Q: The target is a winged helix DNA-binding domain-containing protein from a Thermoprotei archaeon.

Target sequence: MGLSEILKTANKIDPLLSNTTRLLILASLYIIGPMYEADLVKFLKISWGKLASHLTKLEEAGYIKKQIVIGEDRPRVLVKPTKLGITKLHQHLETLTQLHQTLKKHTR

Starting antibody Fv: VH: EVQLVESGGGLVQPGGSLRLSCAASGFTFDNYSMHWVRQAPGKGLEWVASIYAYIDRTSYADSVKGRFTISADTSKNTAYLQMNSLRAEDTAVYYCARLVLYSPFSRYFDYWGQGTLVTVSS VL: DIQMTQSPSSLSASVGDRVTITCRASQSINNNLAWYQQKPGKAPKLLIYSASTLQSGVPSRFSGSRSGTDFTLTISSLQPEDFATYYCQQHNLQRSTFGQGTKVEIK

The two are predicted to dock like this:
């Protein structure tokens, strides 16, 4: 186990998903499915401004999409994961698993 | 109009395989997950499997995990249930249903197919 | 998984009677509960979602209510066409569970 192995793994870490809030947003959309923005605010217990900032970054990277829908007779913003976003989520989590396995090697 | 049409049911021996299809029309899979729900003769409804085809997310009831595989072809707007290692207790009418995904606080099946009968018997 | 316990398993009533069916969740599900009607040989039909919201085209004699984890489907004046089996359903994450059903028989 060497420093070069750790550095290779670190280079695969997704910078967008290294932020805990963005990771949780995408993980929530994966597990639960599409959600209204208002429901994401409630579910994650974060401010509207913080959510808006993170959704903008995720949308610009193509990890999520927003759709205006008519919900209960009023417009609402639905946030949906994309296949790219879910692929990046799994890749990021696999990278963290590989790092964990690398750290474990030096205990045996 | 929203329609769900199941096909592929039939008689099969224990240990056999069968593939069910659910042809959907009148909507796309982006805001709905597709589900299989079965009902054994004289019994209640039992949820079997789901797919959110937009991102290929699947889930299975414990009773079928490892034996059944749900899939979808979005270009054909069709969901599938591959059933392997069939047992007598899998005998049921299999319904295809769509689940509305607009809110995690309100999840329900607004449309159901007519059902297709699967009989597993020696 | 969240279990849904439905009662009674069957009942008999006359046309015009008020019928009440209950469903209890094994843990809090807020208002995330739906009710379905199933007639023999037919697929289930959605009646109520979000505990109390009536699906379009469902007669106003059907209503739903919630008290904590107890949910009630009420038919205010039973009609001959209401002979059916009724199911409650919840969905959590990616999985659904149904109550065992209540068969309503018309005397």
């Amino acid at each position: 186990m060497g420093l070069s192995e750790i550095l290779k793994t670190a280079n695969k870490i997704d910078p967008l998903l290294s932020n805990t809030t963005r990771l949780l947003i995408l993980a929530s959309l994966y597990i639960i499915g599409p959600m209204y923005e208002a429901d994401l605010v409630k579910f994650l217990k974060i401010s509207w401004g913080k959510l808006a900032s993170h959704l903008t970054k995720l949308e610009e990277a193509g990890y999520i999409k927003k759709q205006i829908v008519i919900g209960e007779d009023r417009p609402r913003v639905l946030v949906k994961p994309t296949k790219l976003g879910i692929t990046k989520l799994h890749q990021h989590l696999e990278t963290l698993t590989q790092l964990h396995q690398t750290l474990k090697k030096h205990t045996r | 109009e929203v329609q769900l049409v199941e096909s592929g049911g039939g008689l099969v021996q224990p240990g056999g395989s069968l593939r069910l299809s659910c042809a959907a029309s009148g909507f796309t899979f982006d805001n709905y997950s597709m589900h299989w729900v079965r009902q054994a003769p004289g019994k209640g409804l039992e949820w079997v499997a789901s797919i959110y085809a937009y991102i290929d997310r699947t889930s299975y009831a414990d009773s079928v995990k490892g034996r059944f595989t749900i899939s979808a072809d979005t270009s054909k707007n069709t969901a599938y249930l591959q059933m392997n290692s069939l047992r007598a207790e899998d005998t049921a009418v299999y319904y295809c249903a769509r689940l509305v995904l607009y809110s995690p606080f309100s999840r329900y099946f607004d449309y159901w197919g007519q059902g297709t009968l699967v009989t597993v018997s020696s | 998984d969240i279990q849904m316990t439905q009662s009674p398993s069957s009942l008999s009533a006359s046309v015009g009677d008020r019928v009440t069916i209950t469903c209890r969740a094994s843990q809090s599900i807020n208002n995330n509960l739906a009710w379905y009607q199933q007639k023999p040989g037919k697929a289930p039909k959605l009646l109520i979602y979000s505990a109390s919201t009536l699906q379009s085209g469902v007669p106003s004699r059907f209503s739903g209510s919630r008290s904590g984890t107890d949910f009630t489907l009420t038919i205010s004046s039973l009609q001959p066409e209401d002979f059916a089996t009724y199911y409650c359903q919840q969905h959590n994450l990616q999985r659904s569970t149904f109550g065992q059903g209540t068969k309503v028989e018309i005397k």

A: Every structure and binding effect described here is a computational prediction, not a measurement.

Q: Numbering sequentially along each chain, heavy N31 in CDR-H1 hydrogen-bonds to target Q67. Heavy R57 in CDR-H2 lies against target Y30 and hydrogen-bonds to the backbone of Y30 and I31. Evaluate heavy N31D with R57I: better binder, worse binder, or equivalent?

A: A far worse binder, by prediction. Heavy D31 takes over a salt bridge to target K80 from heavy D30, and heavy Y54 gains a hydrogen bond to the target's P81 backbone. Heavy I57 still meets Y30, but its hydrocarbon side chain cannot donate hydrogen bonds. Losing the bonds at both positions is the likely cost, though the blame cannot be divided.

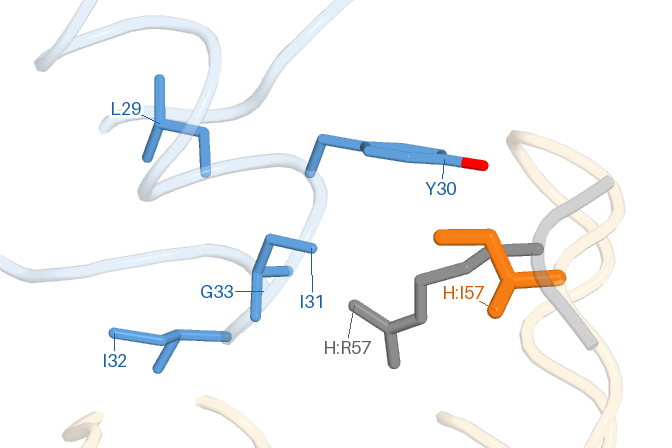
Heavy R57I is shown near target Y30 and I31, with the old side chain gray, the new one orange and target residues blue. Throughout, dashed lines are the polar contacts of just the one model drawn; only those that persist from model to model count as bonds in the text.

Q: In CDR-H3, heavy L101 touches target P34, and heavy Y102 rests against target Y36 and L78. Does heavy L101F with Y102F strengthen binding?

A: No, predicted binding stays about the same. Heavy F101 covers target G33 and P34, while heavy F102 keeps the tyrosine's partners and adds a backbone hydrogen bond with Y36. Light Q94 loses its bond to the target's I31 backbone. The tyrosine hydroxyl seems dispensable in this pairing.

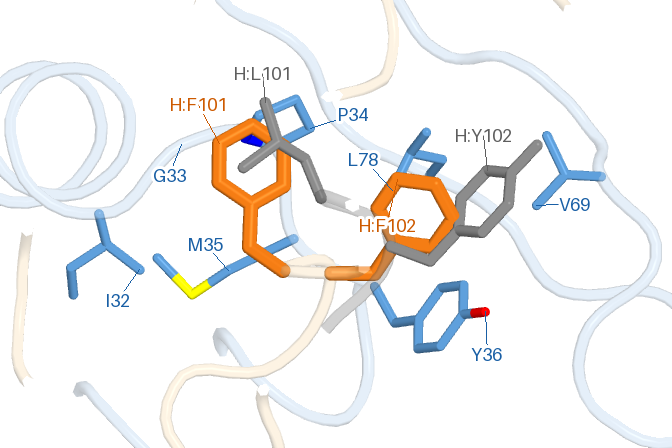
Heavy L101F and Y102F are shown with target G33, P34, Y36 and L78.

Q: Light L93 in CDR-L3 only grazes target I31. Can you tell me whether light L93P improves or worsens binding?

A: Neither; it looks neutral in the model. The proline sits against target I31 and I32, but light Q94 loses its backbone partner at I31. The nonpolar gain may offset the polar loss.

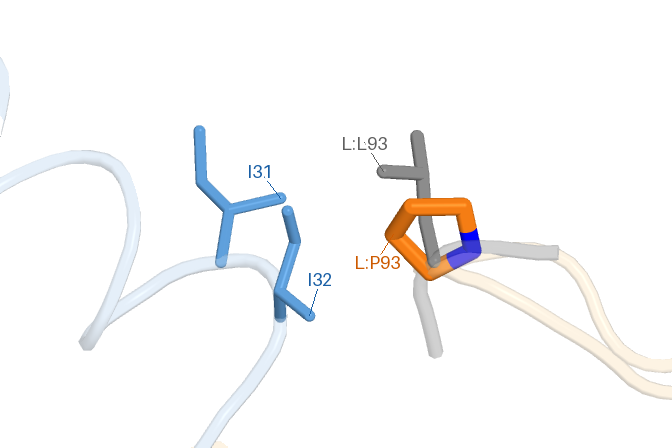
Light L93P is shown beside target I31 and I32.

Q: Heavy D56 in CDR-H2 forms a salt bridge with target K83, and heavy P104 in CDR-H3 nestles against target I32 and M35. How does heavy D56Y with P104V rate: better, worse, or equivalent?

A: Worse, in the prediction. Heavy V104 keeps both hydrophobic partners, but heavy Y56 finds no lasting contact, and heavy N31 loses its bond to target Q67. Giving up the charge pair is a plausible cause, although neither replacement appears alone.

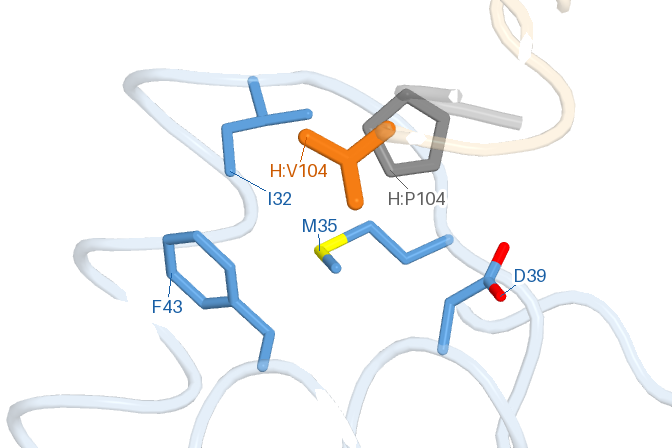
Heavy P104V is shown with target I32, M35, D39 and F43.

Q: Does heavy L101M strengthen binding, given that the leucine leans on target P34?

A: No, computed binding is essentially unchanged. Methionine, another nonpolar side chain, keeps that contact. Heavy Y54 reaches target K80 and heavy Y102 makes a backbone bond with target Y36, without an evident benefit.

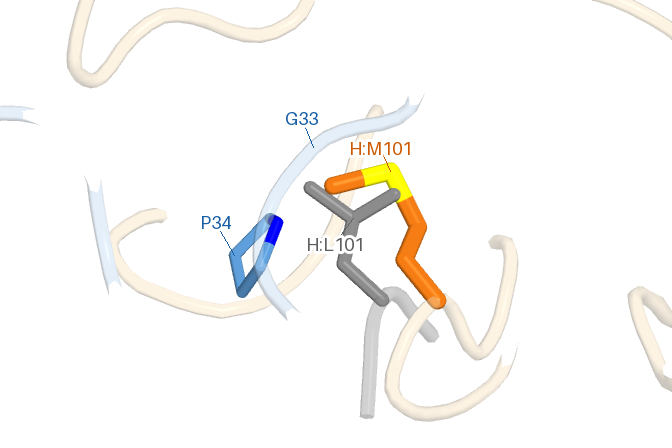
Heavy L101M is shown beside target G33 and P34.

Q: Heavy A53 in CDR-H2 has no persistent contact with the target. Does heavy A53G improve or worsen binding?

A: Neither, according to the prediction. Glycine makes no lasting contact either, so the missing methyl group probably matters little to the interface.

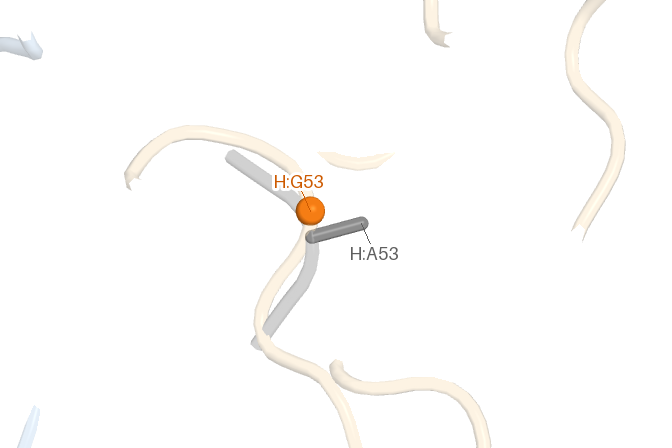
Heavy A53G is shown with no target residue close enough to draw.

Q: Evaluate heavy P104Y, replacing the proline that meets target I32 and M35: better, worse, or equivalent?

A: Equivalent, as modelled. The tyrosine keeps I32 but loses M35, while heavy R107 gains a hydrogen bond to the target's P34 backbone. The site apparently accommodates a larger ring without rewarding it.

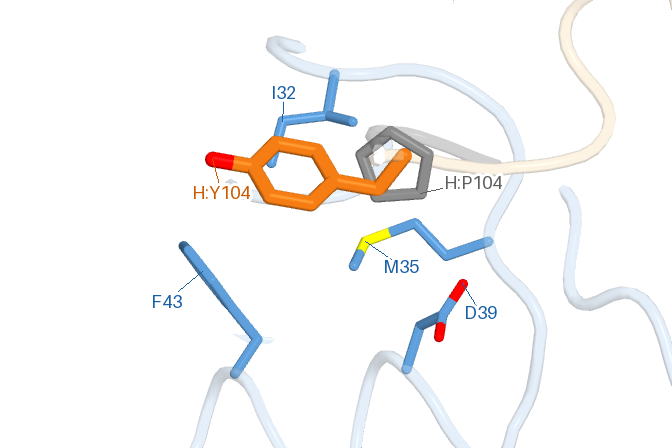
Heavy P104Y is shown with target I32, M35, D39 and F43.

Q: Heavy Y102 lies against target Y36 and L78. Does heavy Y102P strengthen binding?

A: Yes, it is predicted to, and this candidate becomes the parent sequence. The contacts rearrange: heavy P102 meets target M35, heavy L101 takes over Y36, and heavy Y52 and Y54 reach target P81 and K80, respectively. The salt bridge from heavy D30, the contact of heavy F105 with target D39 and the hydrogen bond from light Q94 all go. Proline restricts the backbone and may favor a CDR-H3 shape that fits better, though the contacts alone do not explain the gain.

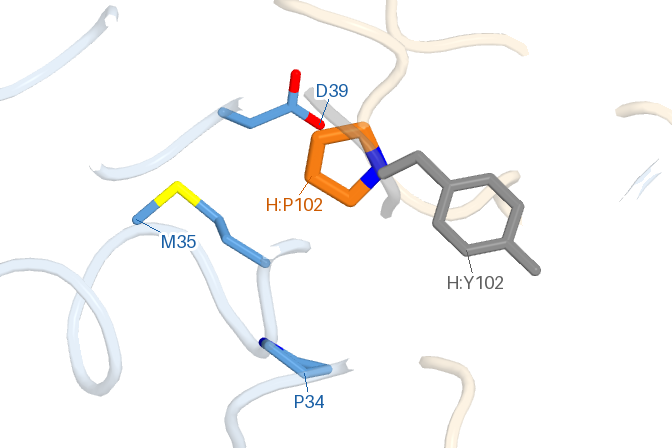
Heavy Y102P is shown near target P34, M35 and D39, with the old binder laid onto the new pose.

Q: Heavy D30 in CDR-H1 now just brushes target K80. Can you tell me whether heavy D30I helps or hurts?

A: It worsens predicted binding. Isoleucine makes no lasting contact. Even without a stable salt bridge, the aspartate may offer the lysine an attraction that a nonpolar side chain cannot.

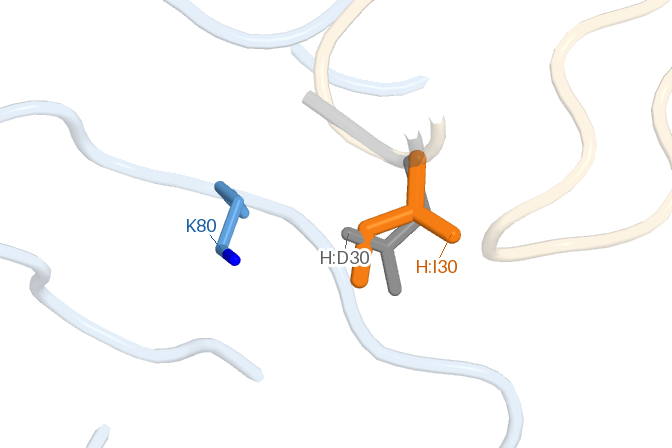
Heavy D30I is shown near target K80.

Q: Heavy I55 in CDR-H2 fits against target Y30, P81, T82 and I86. Heavy R57 lies along Y30 and bonds to its backbone. Is heavy I55L with R57K better, worse, or equivalent?

A: Better, by prediction, and both replacements enter the parent sequence. Heavy K57 preserves both interactions with Y30, since lysine also has a long stem ending in a hydrogen-bond donor. Heavy L55 touches its surroundings only lightly, but heavy Y54 gains target P34 and K65 and a bond to the P81 backbone. Some contacts go, including heavy P102 with target M35. A better seating of Y54 may explain the gain, but neither replacement can be credited alone.

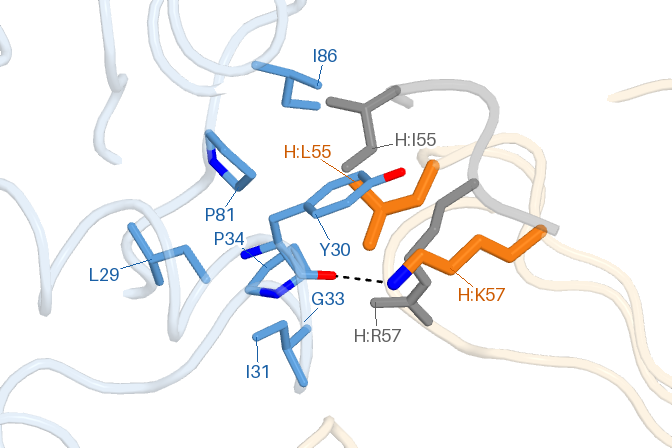
Heavy I55L and R57K are shown with target Y30, P34, P81 and I86.

Q: Does heavy K57D strengthen binding, replacing the lysine that flanks target Y30 and bonds to its backbone?

A: No, predicted binding gets much weaker. Aspartate loses hold of the target, and heavy Y54 and P102 both lose target P34. It is short and cannot donate a hydrogen bond to a backbone carbonyl. This fits the earlier candidate with isoleucine here: the position appears to need a long donor.

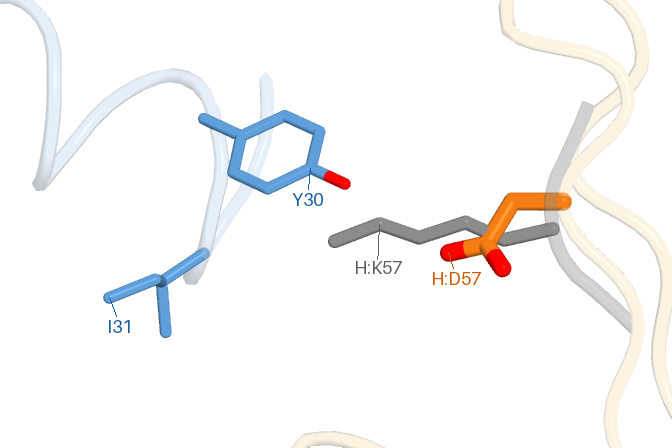
Heavy K57D is shown beside target Y30 and I31.

Q: In the parent sequence, heavy L101 touches target Y36, and heavy P102 sits against target I32, G33 and P34. Does heavy L101F with P102V improve or worsen binding?

A: It worsens it greatly in the model. Heavy F101 moves to G33 and P34, and heavy V102 to Y36 and L78, resembling the arrangement before the proline arrived. Heavy Y54 also loses its packing with target P34 and P81. Phenylalanine at 101 is tolerated in an earlier candidate, so losing the proline is the likelier cause, though that candidate has a different background.

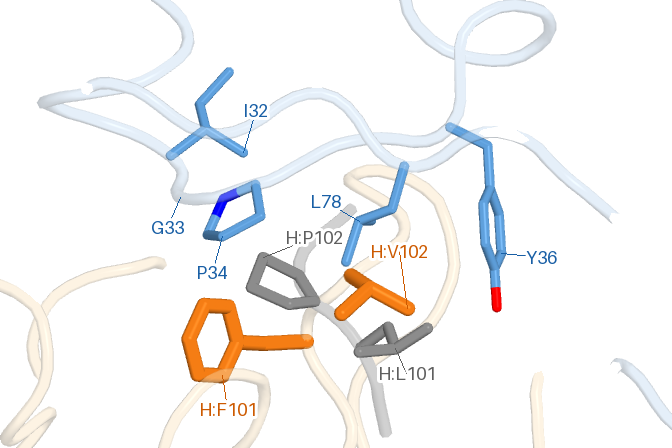
Heavy L101F and P102V are shown with target G33, P34, Y36 and L78.

Q: Heavy Y52 in CDR-H2 rests on target P34, and heavy F105 in CDR-H3 contacts target D39, K42 and F43. Evaluate heavy Y52F with F105Y: better, worse, or equivalent?

A: Far worse, as computed. Heavy F52 keeps P34. Heavy Y105 keeps K42 and F43 and bonds to the F43 backbone, but leaves D39. Heavy Y54 and P102 both lose P34. Removing one hydroxyl and adding another may shift the loops, but these contacts do not reveal which replacement is responsible.

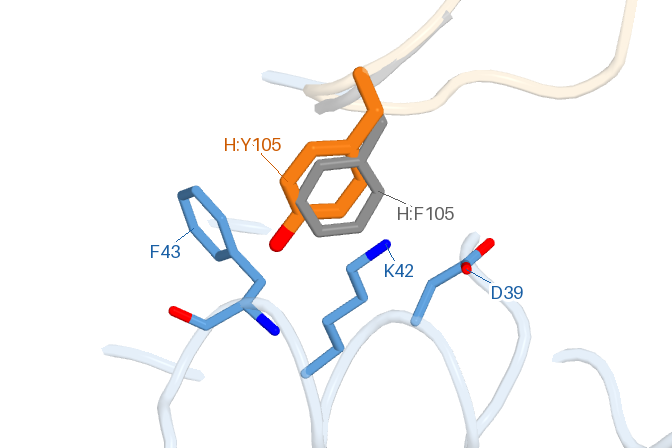
Heavy F105Y is shown with target D39, K42 and F43.

Q: Heavy N31 now hydrogen-bonds to both target Q67 and K80. Does heavy N31M strengthen binding?

A: No, binding is predicted to be far weaker. Methionine only skims Q67 and target L78, while heavy Y54 loses target K65 and heavy P102 loses target P34. A nonpolar chain probably cannot stand in for an amide that both donates and accepts hydrogen bonds.

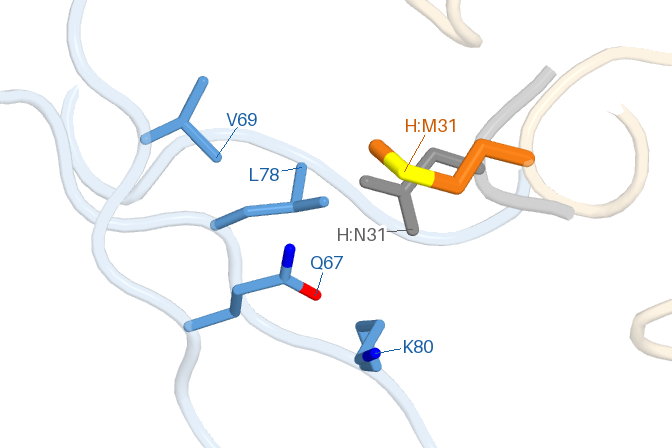
Heavy N31M is shown with target Q67, V69, L78 and K80.

Q: Can you tell me whether heavy N31V, at that same link to target Q67 and K80, improves or worsens binding?

A: It sharply worsens predicted binding. Valine makes only slight contact with K80, and heavy Y54 and P102 suffer the same losses as with methionine. Since valine is close to asparagine in size, the missing hydrogen bonds are a likelier cause than bulk.

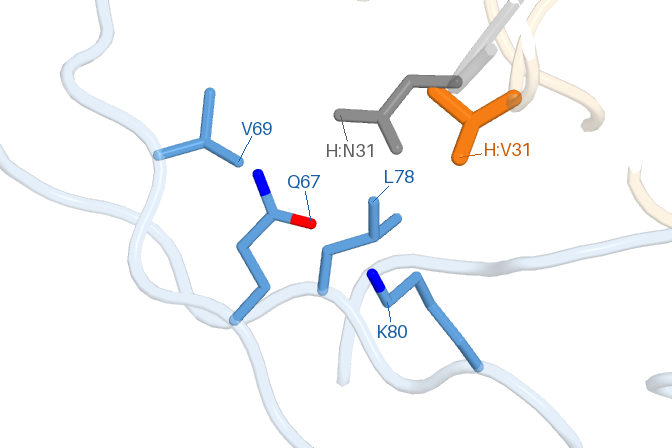
Heavy N31V is shown with target Q67, V69, L78 and K80.

Q: Which design is best overall?

A: The one carrying heavy I55L, R57K and Y102P. It is predicted to bind far better than the starting antibody, with a confidently modelled interface.

Its sequence: VH: EVQLVESGGGLVQPGGSLRLSCAASGFTFDNYSMHWVRQAPGKGLEWVASIYAYLDKTSYADSVKGRFTISADTSKNTAYLQMNSLRAEDTAVYYCARLVLPSPFSRYFDYWGQGTLVTVSS VL: DIQMTQSPSSLSASVGDRVTITCRASQSINNNLAWYQQKPGKAPKLLIYSASTLQSGVPSRFSGSRSGTDFTLTISSLQPEDFATYYCQQHNLQRSTFGQGTKVEIK

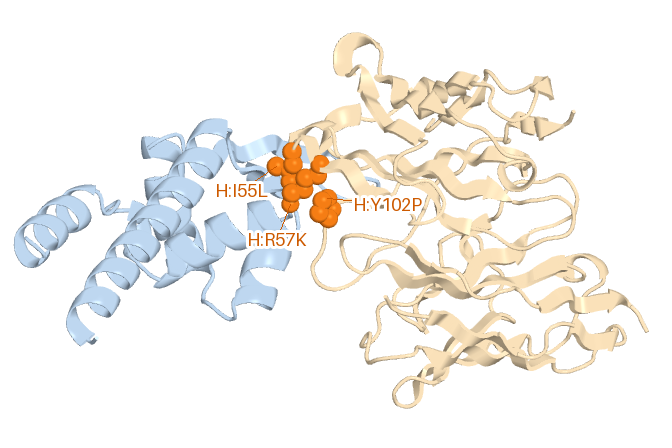
The whole final complex is shown with the target pale blue, the binder pale orange and the side chains that differ from the start as orange spheres.

Q: What does this target want from a binder?

A: The predictions favor nonpolar cover over the target's I32 to Y36 stretch, with hydrogen bonds around it. Heavy P102 sits on I32, G33 and P34, with heavy L101 on Y36, heavy P104 on I32, M35 and F43, and light L93 on I32. The ring of heavy F105 meets target D39, K42 and F43. Heavy Y52 and Y54 both cover target P34, and Y54 extends to K65, K80 and P81.

On the polar side, they favor asparagine at heavy 31 for target Q67 and K80, and a long donor at heavy 57 for the target's Y30 backbone, best as lysine paired with heavy L55. Aspartate is worth keeping at heavy 30, and possibly at heavy 56.

They disfavor nonpolar replacements at heavy 30 and 31, aspartate at heavy 57, and the heavy pairs N31D with R57I, L101F with P102V, and Y52F with F105Y. Added bulk at heavy 101 or 104 brings no predicted gain.